# A minibinder against a DUF86 domain-containing protein

The target was the DUF86 domain-containing protein from *Sedimentisphaera salicampi*.

Target sequence: MKPIQPDDVSRSKAAVLQRCLKRIKEEYKADPSFESFTHLDAMTLNLERACQAAIDLANHTVSKSKLGVPNSSAEAFKLLADSGIIDKPMAQELAAMSGFRNIAVHQYQRIQNEVLKAIVENKLEIFENLCRKLGIDIYSPE

Starting binder: SNETALDVKIRVKQLFSRMKKIFSTPELERIIDEMEELVYEIAKSDDEDEVDRLKRRLMRVVRRFNRELKRLQ

Modelled complex:
């Protein structure tokens, strides 16, 4: 496996990720019961922004390393996994988190909010792990 | 909302499919499958008492999901 060498574009996208994660954690601490519409919306928005930054980072890495031409965000993560930069479960998780808000079903909003809570409480490390696999350490305080 | 019943069913299926890809242990997948089945049973029922029972059962399954997540941390 070739070492990944980050550049200024990669570091810029990782910085966006770091800011999103910090904001999500701040909003979660302010409302850990998910009772406030304002805090819930802020967490949702910043999770979407984190997913977009992860997609941008994957696309940039795929393009720079000439790993293929992805037609979707899921394909960008798959190309990283096919190349051994990330593993397949990680690619599947990142792809599944991407666009989660686009599957809004207002009759089942309570279930979607529970999924958001579960992601914020249990899955945010995946973004830090992605950056690390691409040669960038980011920090988001607990 | 102008959504058809088919459109809602497709989005519900997509929601639970994504959940299983994010939370992919065998036990979490079984719990997520239980949630999905209850959602479909609620959607099919015309009996208000049955819907109330199914909703209470769904809430218990959601609590099991959260408990299992905490056990795995």
């Amino acid at each position: 496996m070739k070492p990944i060498q980050p550049d200024d574009v990669s570091r810029s996208k990782a910085a966006v990720l770091q800011r999103c994660l910090k904001r999500i954690k701040e909003e979660y601490k302010a409302d850990p019961s998910f009772e406030s519409f304002t805090h819930l919306d802020a967490m949702t928005l910043n999770l979407e922004r984190a997913c977009q930054a992860a997609i941008d980072l994957a696309n940039h890495t795929v393009s720079k390393s000439k790993l293929g031409v992805p037609n979707s965000s899921a394909e960008a993560f798959k190309l990283l996994a096919d190349s051994g930069i990330i593993d397949k479960p990680m690619a599947q998780e990142l792809a599944a988190m991407s666009g989660f808000r686009n599957i809004a079903v207002h009759q089942y909003q309570r279930i979607q909010n529970e999924v958001l809570k579960a992601i914020v409480e249990n899955k945010l490390e995946i973004f830090e792990n992605l950056c690390r696999k691409l040669g960038i350490d980011i920090y988001s305080p607990e | 909302s102008n959504e058809t019943a088919l459109d809602v069913k497709i989005r519900v299926k997509q929601l639970f499919s994504r959940m299983k890809k994010i939370f992919s242990t065998p036990e979490l997948e079984r719990i997520i499958d239980e949630m999905e089945e209850l959602v479909y049973e609620i959607a099919k029922s015309d009996d208000e008492d049955e819907v109330d029972r199914l909703k209470r059962r769904l809430m218990r399954v959601v609590r099991r999901f959260n408990r299992e997540l905490k056990r795995l941390q």

All structures and binding effects here were computed, with outcomes predicted from modelled interfaces rather than measured.

## The loop after the first helix

Round 1 introduced F23Y/V62A/K70V into the binder. F23 lay against the target's A118, I119 and K123, V62 met its E114, and K70 had no stable partner. The variant ranked far lower, and the starting design remained the current lead. No reliable pose emerged, so the responsible mutation could not be identified.

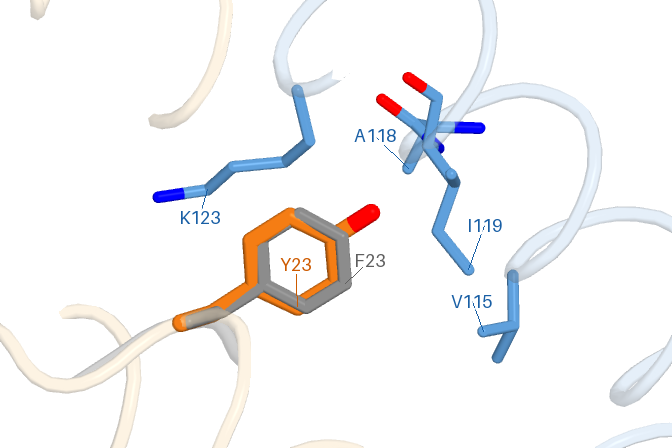
F23Y overlaid on the earlier pose near target V115, A118, I119 and K123, with the old side chain gray, the new one orange and target residues blue. Throughout, dashed lines are the polar contacts of just the one model drawn; the discussion ignores those that don't recur across predictions.

Round 2 combined V8I/V12I/F23G. V8 grazed the target's V105, Q107 and Y108, V12 rested on Y108, and F23 sat as before. Predicted affinity fell steeply, and the complex could not be modelled with confidence. Glycine removed the whole ring at position 23, plausibly sacrificing a hydrophobic anchor.

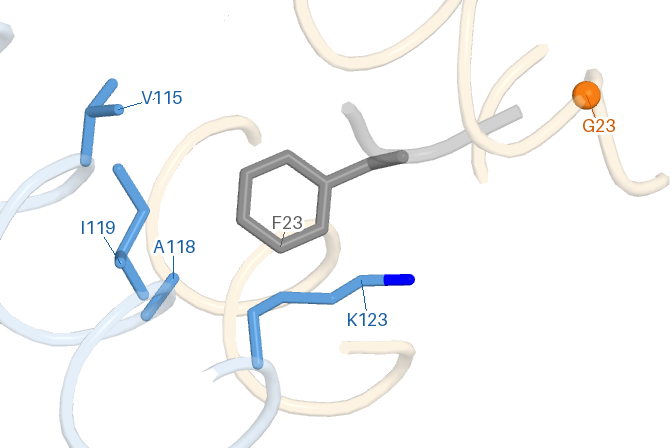
F23G overlaid on the earlier pose near target V115, A118, I119 and K123.

## The third helix and the target's charges

In round 3, M59Q/N66E/K70E replaced a methionine touching the target's R110, an asparagine hydrogen-bonded to its E114, and the unengaged lysine. This design ranked far below the lead and had no dependable pose. Glutamate in place of E114's partner may have introduced repulsion.

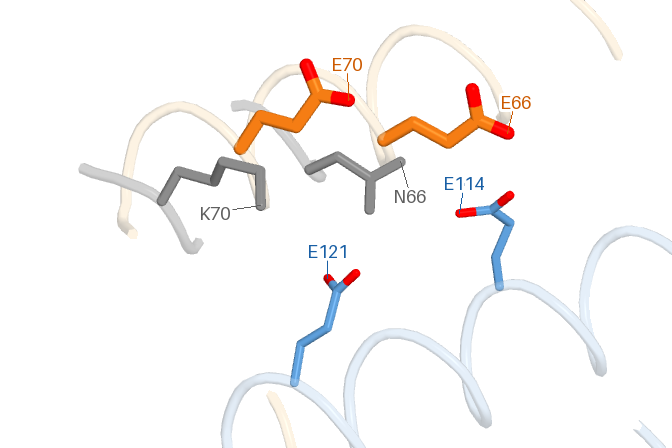
N66E/K70E with target E114 and E121.

Round 4 tried V8I/K55D/N66H. V8 was peripheral, K55 lacked a steady contact, and N66 bonded to the target's E114. Predicted affinity increased, making this the current lead. I8 stayed peripheral, but D55 formed a salt bridge with the target's R110, and H66 kept the hydrogen bond while reaching its K117 and A118. Charge pairing and the broader ring could both have helped.

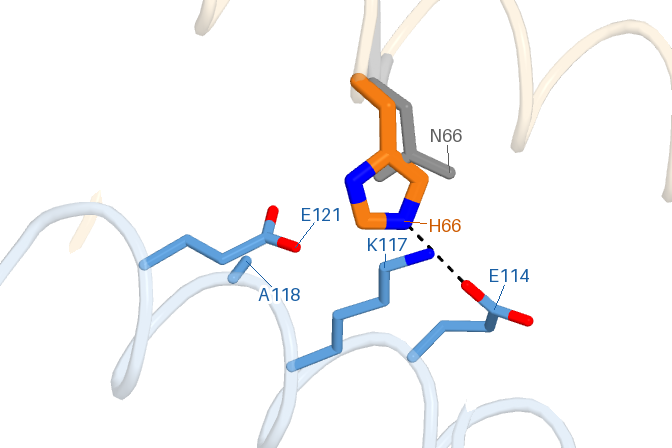
N66H with target E114, K117, A118 and E121.

## The end of the first helix and its neighbors

Round 5 brought K21R/I22L/H66E. K21 touched the target's Q92 and A96. I22 met its A96, M97 and I119, with a backbone hydrogen bond to K123, while H66 bonded to its E114. The variant was predicted to bind much more weakly. R21 lost Q92, whereas L22 kept most of isoleucine's contacts. E66 paired with the target's K117 but sat close to E114, probably an unfavorable meeting of negative charges.

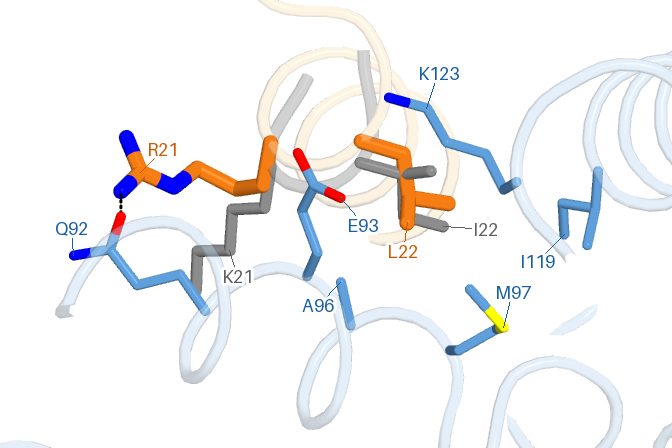
I22L/K21R with target Q92, E93, A96, M97, I119 and K123.

R18E/F23Y/Q73M followed in round 6. R18 hydrogen-bonded to the target backbone at A96 and S98 and touched I103, F23 covered the A118 patch, and Q73 bonded to the target's N122. The ranking dropped sharply, and no trustworthy pose remained to explain it. Neither new side chain at 18 or 73 was well suited to donating the old hydrogen bonds.

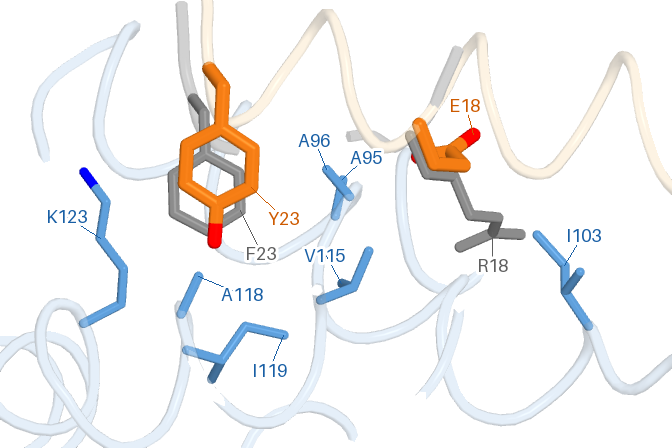
R18E/F23Y with target A95, A96, I103, V115, A118, I119 and K123.

Round 7 paired R18N/L58V, replacing that same arginine and a leucine resting on the target's I111. The design ranked higher and became the current lead. N18 merely touched the target's A96, and V58 hardly reached I111. However, binder I8 now settled against the target's V105 and Y108, and binder L15 against I103. Smaller side chains may have allowed a better fit that outweighed the lost hydrogen bonds.

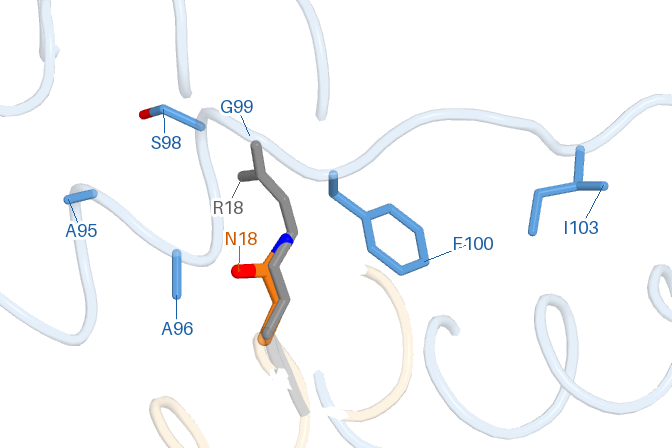
R18N with target A95, A96, S98, G99, F100 and I103.

In round 8, N18R/H66E altered the residues facing the target's A96 and E114, respectively. Predicted affinity decreased greatly. The pose shifted, with R18 against the target's G99 and I103. E66 bridged to the target's R110 but again lay near E114, suggesting the same repulsion.

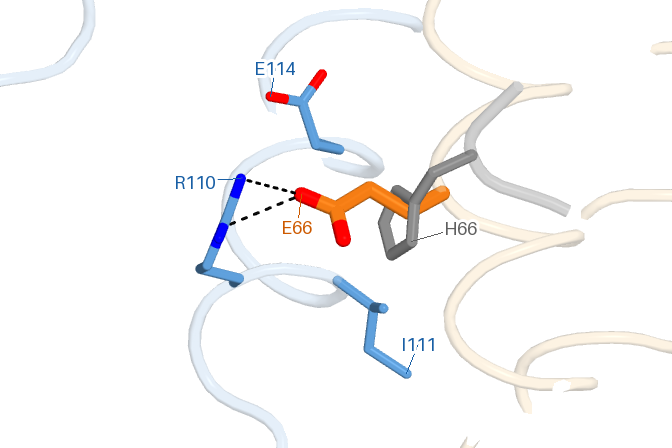
H66E with target R110, I111 and E114, the old binder overlaid on the new pose.

Round 9 tested I10V/H66E. I10 had no lasting target contact, while H66 met the target's E114, K117 and A118. The result ranked far lower. V10 also stayed off the interface, leaving E66 the likely cause: its salt bridge to K117 apparently could not compensate for a like charge beside E114.

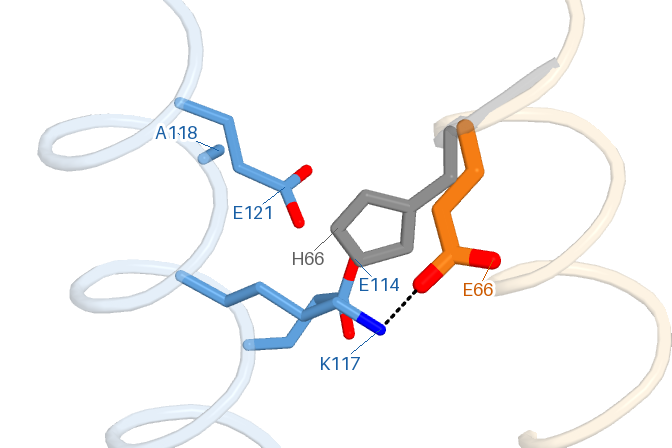
H66E with target E114, K117, A118 and E121.

## The hydrophobic contacts

Round 10 made L15G/V39I/V58F. L15 nestled against the target's F100, I103 and Q112, V39 touched its Y108, and V58 brushed its I111. Much weaker binding was predicted. I39 kept Y108 and F58 engaged I111, but G15 had no stable contact. Glycine probably left a gap and may also have destabilized the helix.

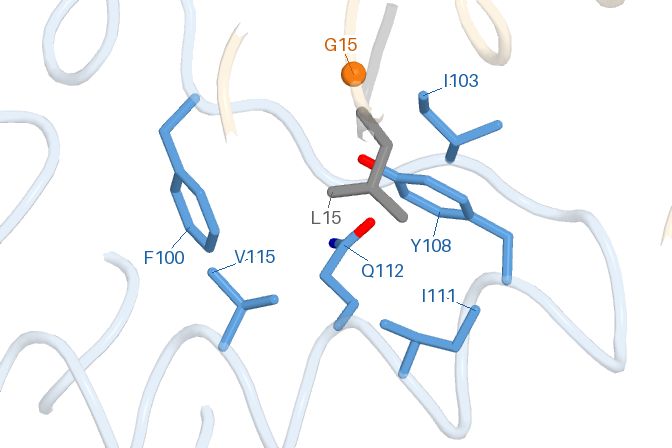
L15G with target F100, I103, Y108, I111, Q112 and V115.

For round 11, N18Q/M19F enlarged the side chains on the target's A96 and V115. The variant fell far behind the lead in rank. Q18 moved to the target's I103, F19 reached its V115 and A118, and the pose shifted, separating binder I8 from target V105. The extra bulk may have displaced the helix.

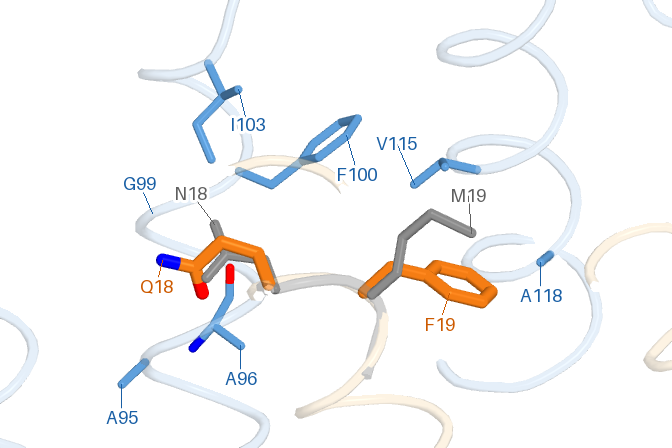
N18Q/M19F with target A95, A96, G99, F100, I103, V115 and A118.

Round 12 applied F23M/L69I. F23 contacted the target's A118, I119 and K123, and L69 its A118 and N122. A large decrease in predicted affinity followed. In a shifted pose, M23 lost I119, I69 met the target's E114 instead, and binder D55 lost its salt bridge. Shape evidently mattered here as well as hydrophobicity.

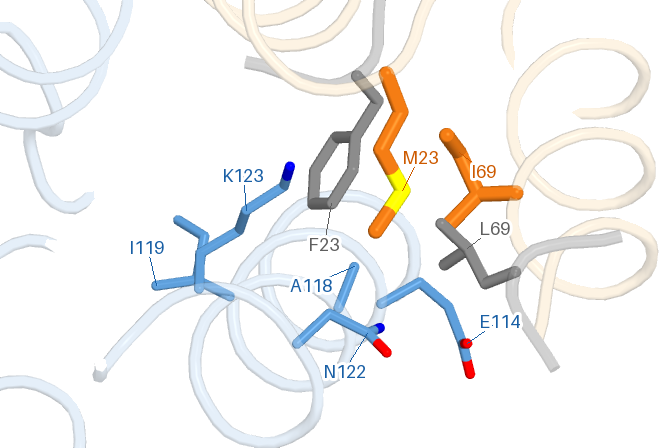
F23M/L69I with target E114, A118, I119, N122 and K123.

## Around the target's I103 and A118

Round 13 introduced R11Q/I42K. R11 hydrogen-bonded to the target backbone at N102 and touched I103, while I42 had no steady partner. The variant was predicted to bind more tightly and took over as the current lead. Q11 kept only the I103 contact, and K42 brought a like charge near the target's R110, so the contacts did not explain the gain.

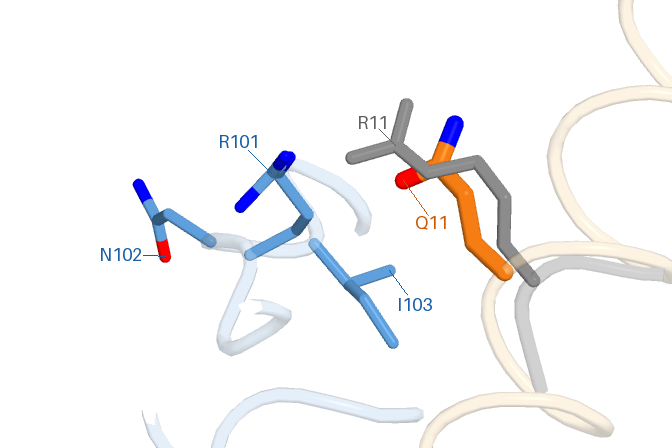
R11Q with target R101, N102 and I103.

In round 14, I8V/F23Y changed the isoleucine on the target's V105 and Y108 and the ring on its A118, I119 and K123. The design ranked much lower. V8 kept both partners. Y23 hydrogen-bonded to the target backbone at A118 and I119, but no longer packed against I119, and binder L69 lost A118. Accommodating the hydroxyl may have cost more than the bonds returned.

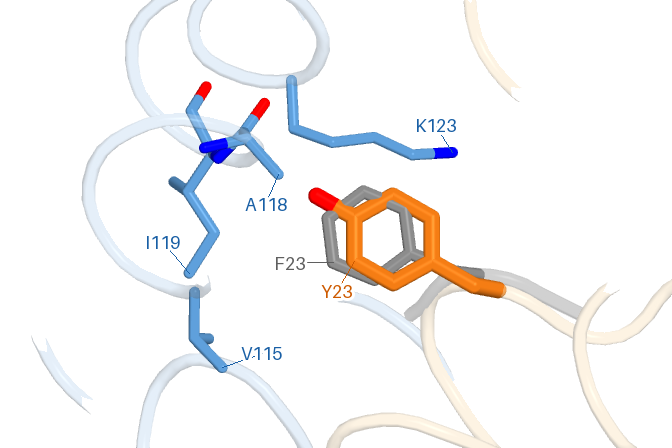
F23Y with target V115, A118, I119 and K123.

## Around the target's Y108, R110 and I111

Round 15 combined V12W/D55Y. V12 leaned on the target's Y108, and D55 paired with its R110. Predicted affinity dropped substantially. W12 reached the target's I111, but binder L15 and V39 lost I103 and I111, respectively. Y55 offered R110 only a hydrogen bond. Crowding and the missing charge were both plausible causes.

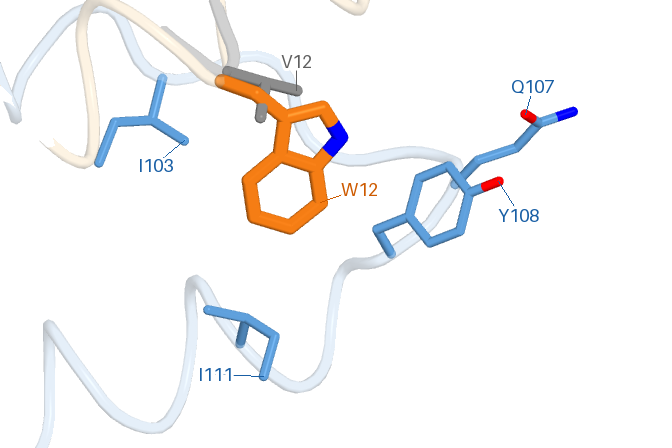
V12W with target I103, Q107, Y108 and I111.

V12I/L69M came in round 16, at the valine on the target's Y108 and the leucine on its A118 and N122. The variant ranked lower, though less severely than the previous one. I12 retained Y108, while M69 kept only N122. Binder M35 and V39 left the target's I111, and the D55 salt bridge disappeared, suggesting that even conservative changes could disturb the fit.

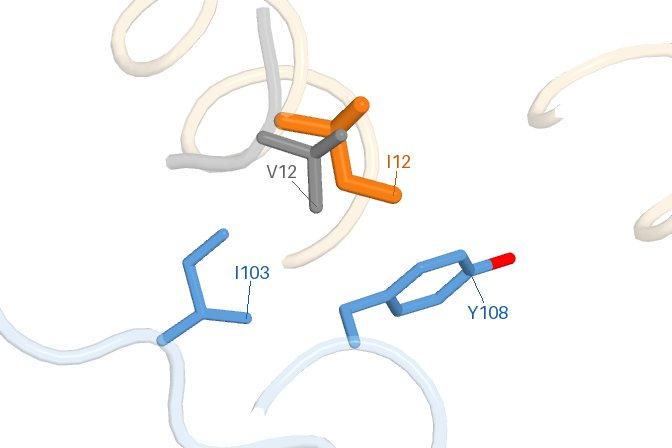
V12I with target I103 and Y108.

Round 17 tried M19Q/A43V. M19 lay on the target's V115, and A43 skimmed its Y108. Binding was predicted to be far weaker, with no convincing pose. A polar amide probably suited the nonpolar V115 poorly, although V43 could have contributed.

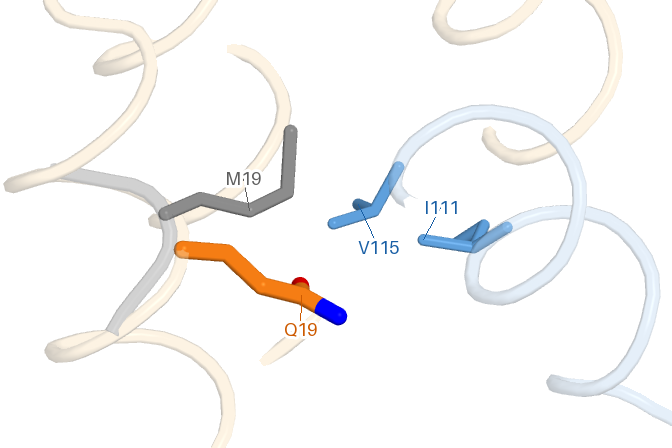
M19Q with target I111 and V115.

Round 18 introduced A43Q/D55W/V62Y, at residues grazing the target's Y108, pairing with its R110 and touching its E114, respectively. The design ranked far lower. Q43 hydrogen-bonded to Y108, W55 met the target's Q107 and I111, and Y62 stayed on E114. These contacts apparently did not offset the lost salt bridge and added bulk.

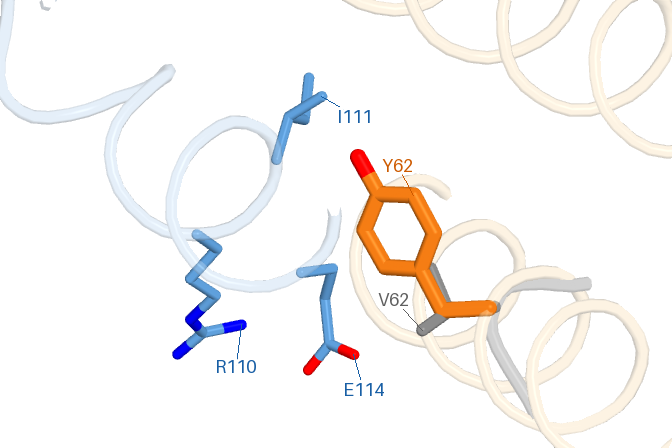
V62Y with target R110, I111 and E114.

## The interface as a whole

The best design came from round 13 and carried V8I/R11Q/R18N/I42K/K55D/L58V/N66H. It ranked far above the start and had a confidently predicted interface.

Final binder: SNETALDIKIQVKQLFSNMKKIFSTPELERIIDEMEELVYEKAKSDDEDEVDRLDRRVMRVVRRFHRELKRLQ

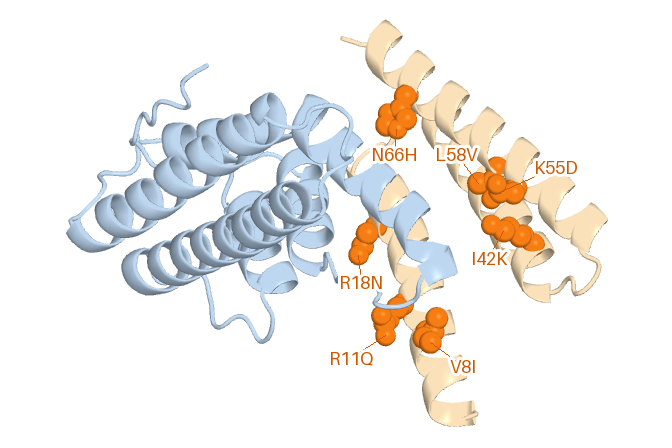
The final complex, with the target pale blue, the binder pale orange and side chains differing from the start as orange spheres.

Because mutations always came in groups, individual preferences were inferred. The predictions favored closely fitted nonpolar side chains: binder I8 and V12 on the target's Y108, L15 on its I103, M19 on its V115, and F23 and L69 around its A118. Binder F16, M35 and V39 covered the target's I111, and I22 its A96 and M97. Among polar residues, they favored aspartate at binder position 55 opposite the target's R110, histidine at 66 opposite its E114, a compact asparagine at 18 and, less explicably, glutamine at 11 together with lysine at 42.

The predictions argued against glutamate at binder position 66, glycine at 15, large aromatics at 12 or 55, and every replacement tried for M19, F23 or L69. New contacts generally brought no predicted benefit when the existing packing or charge pairing gave way.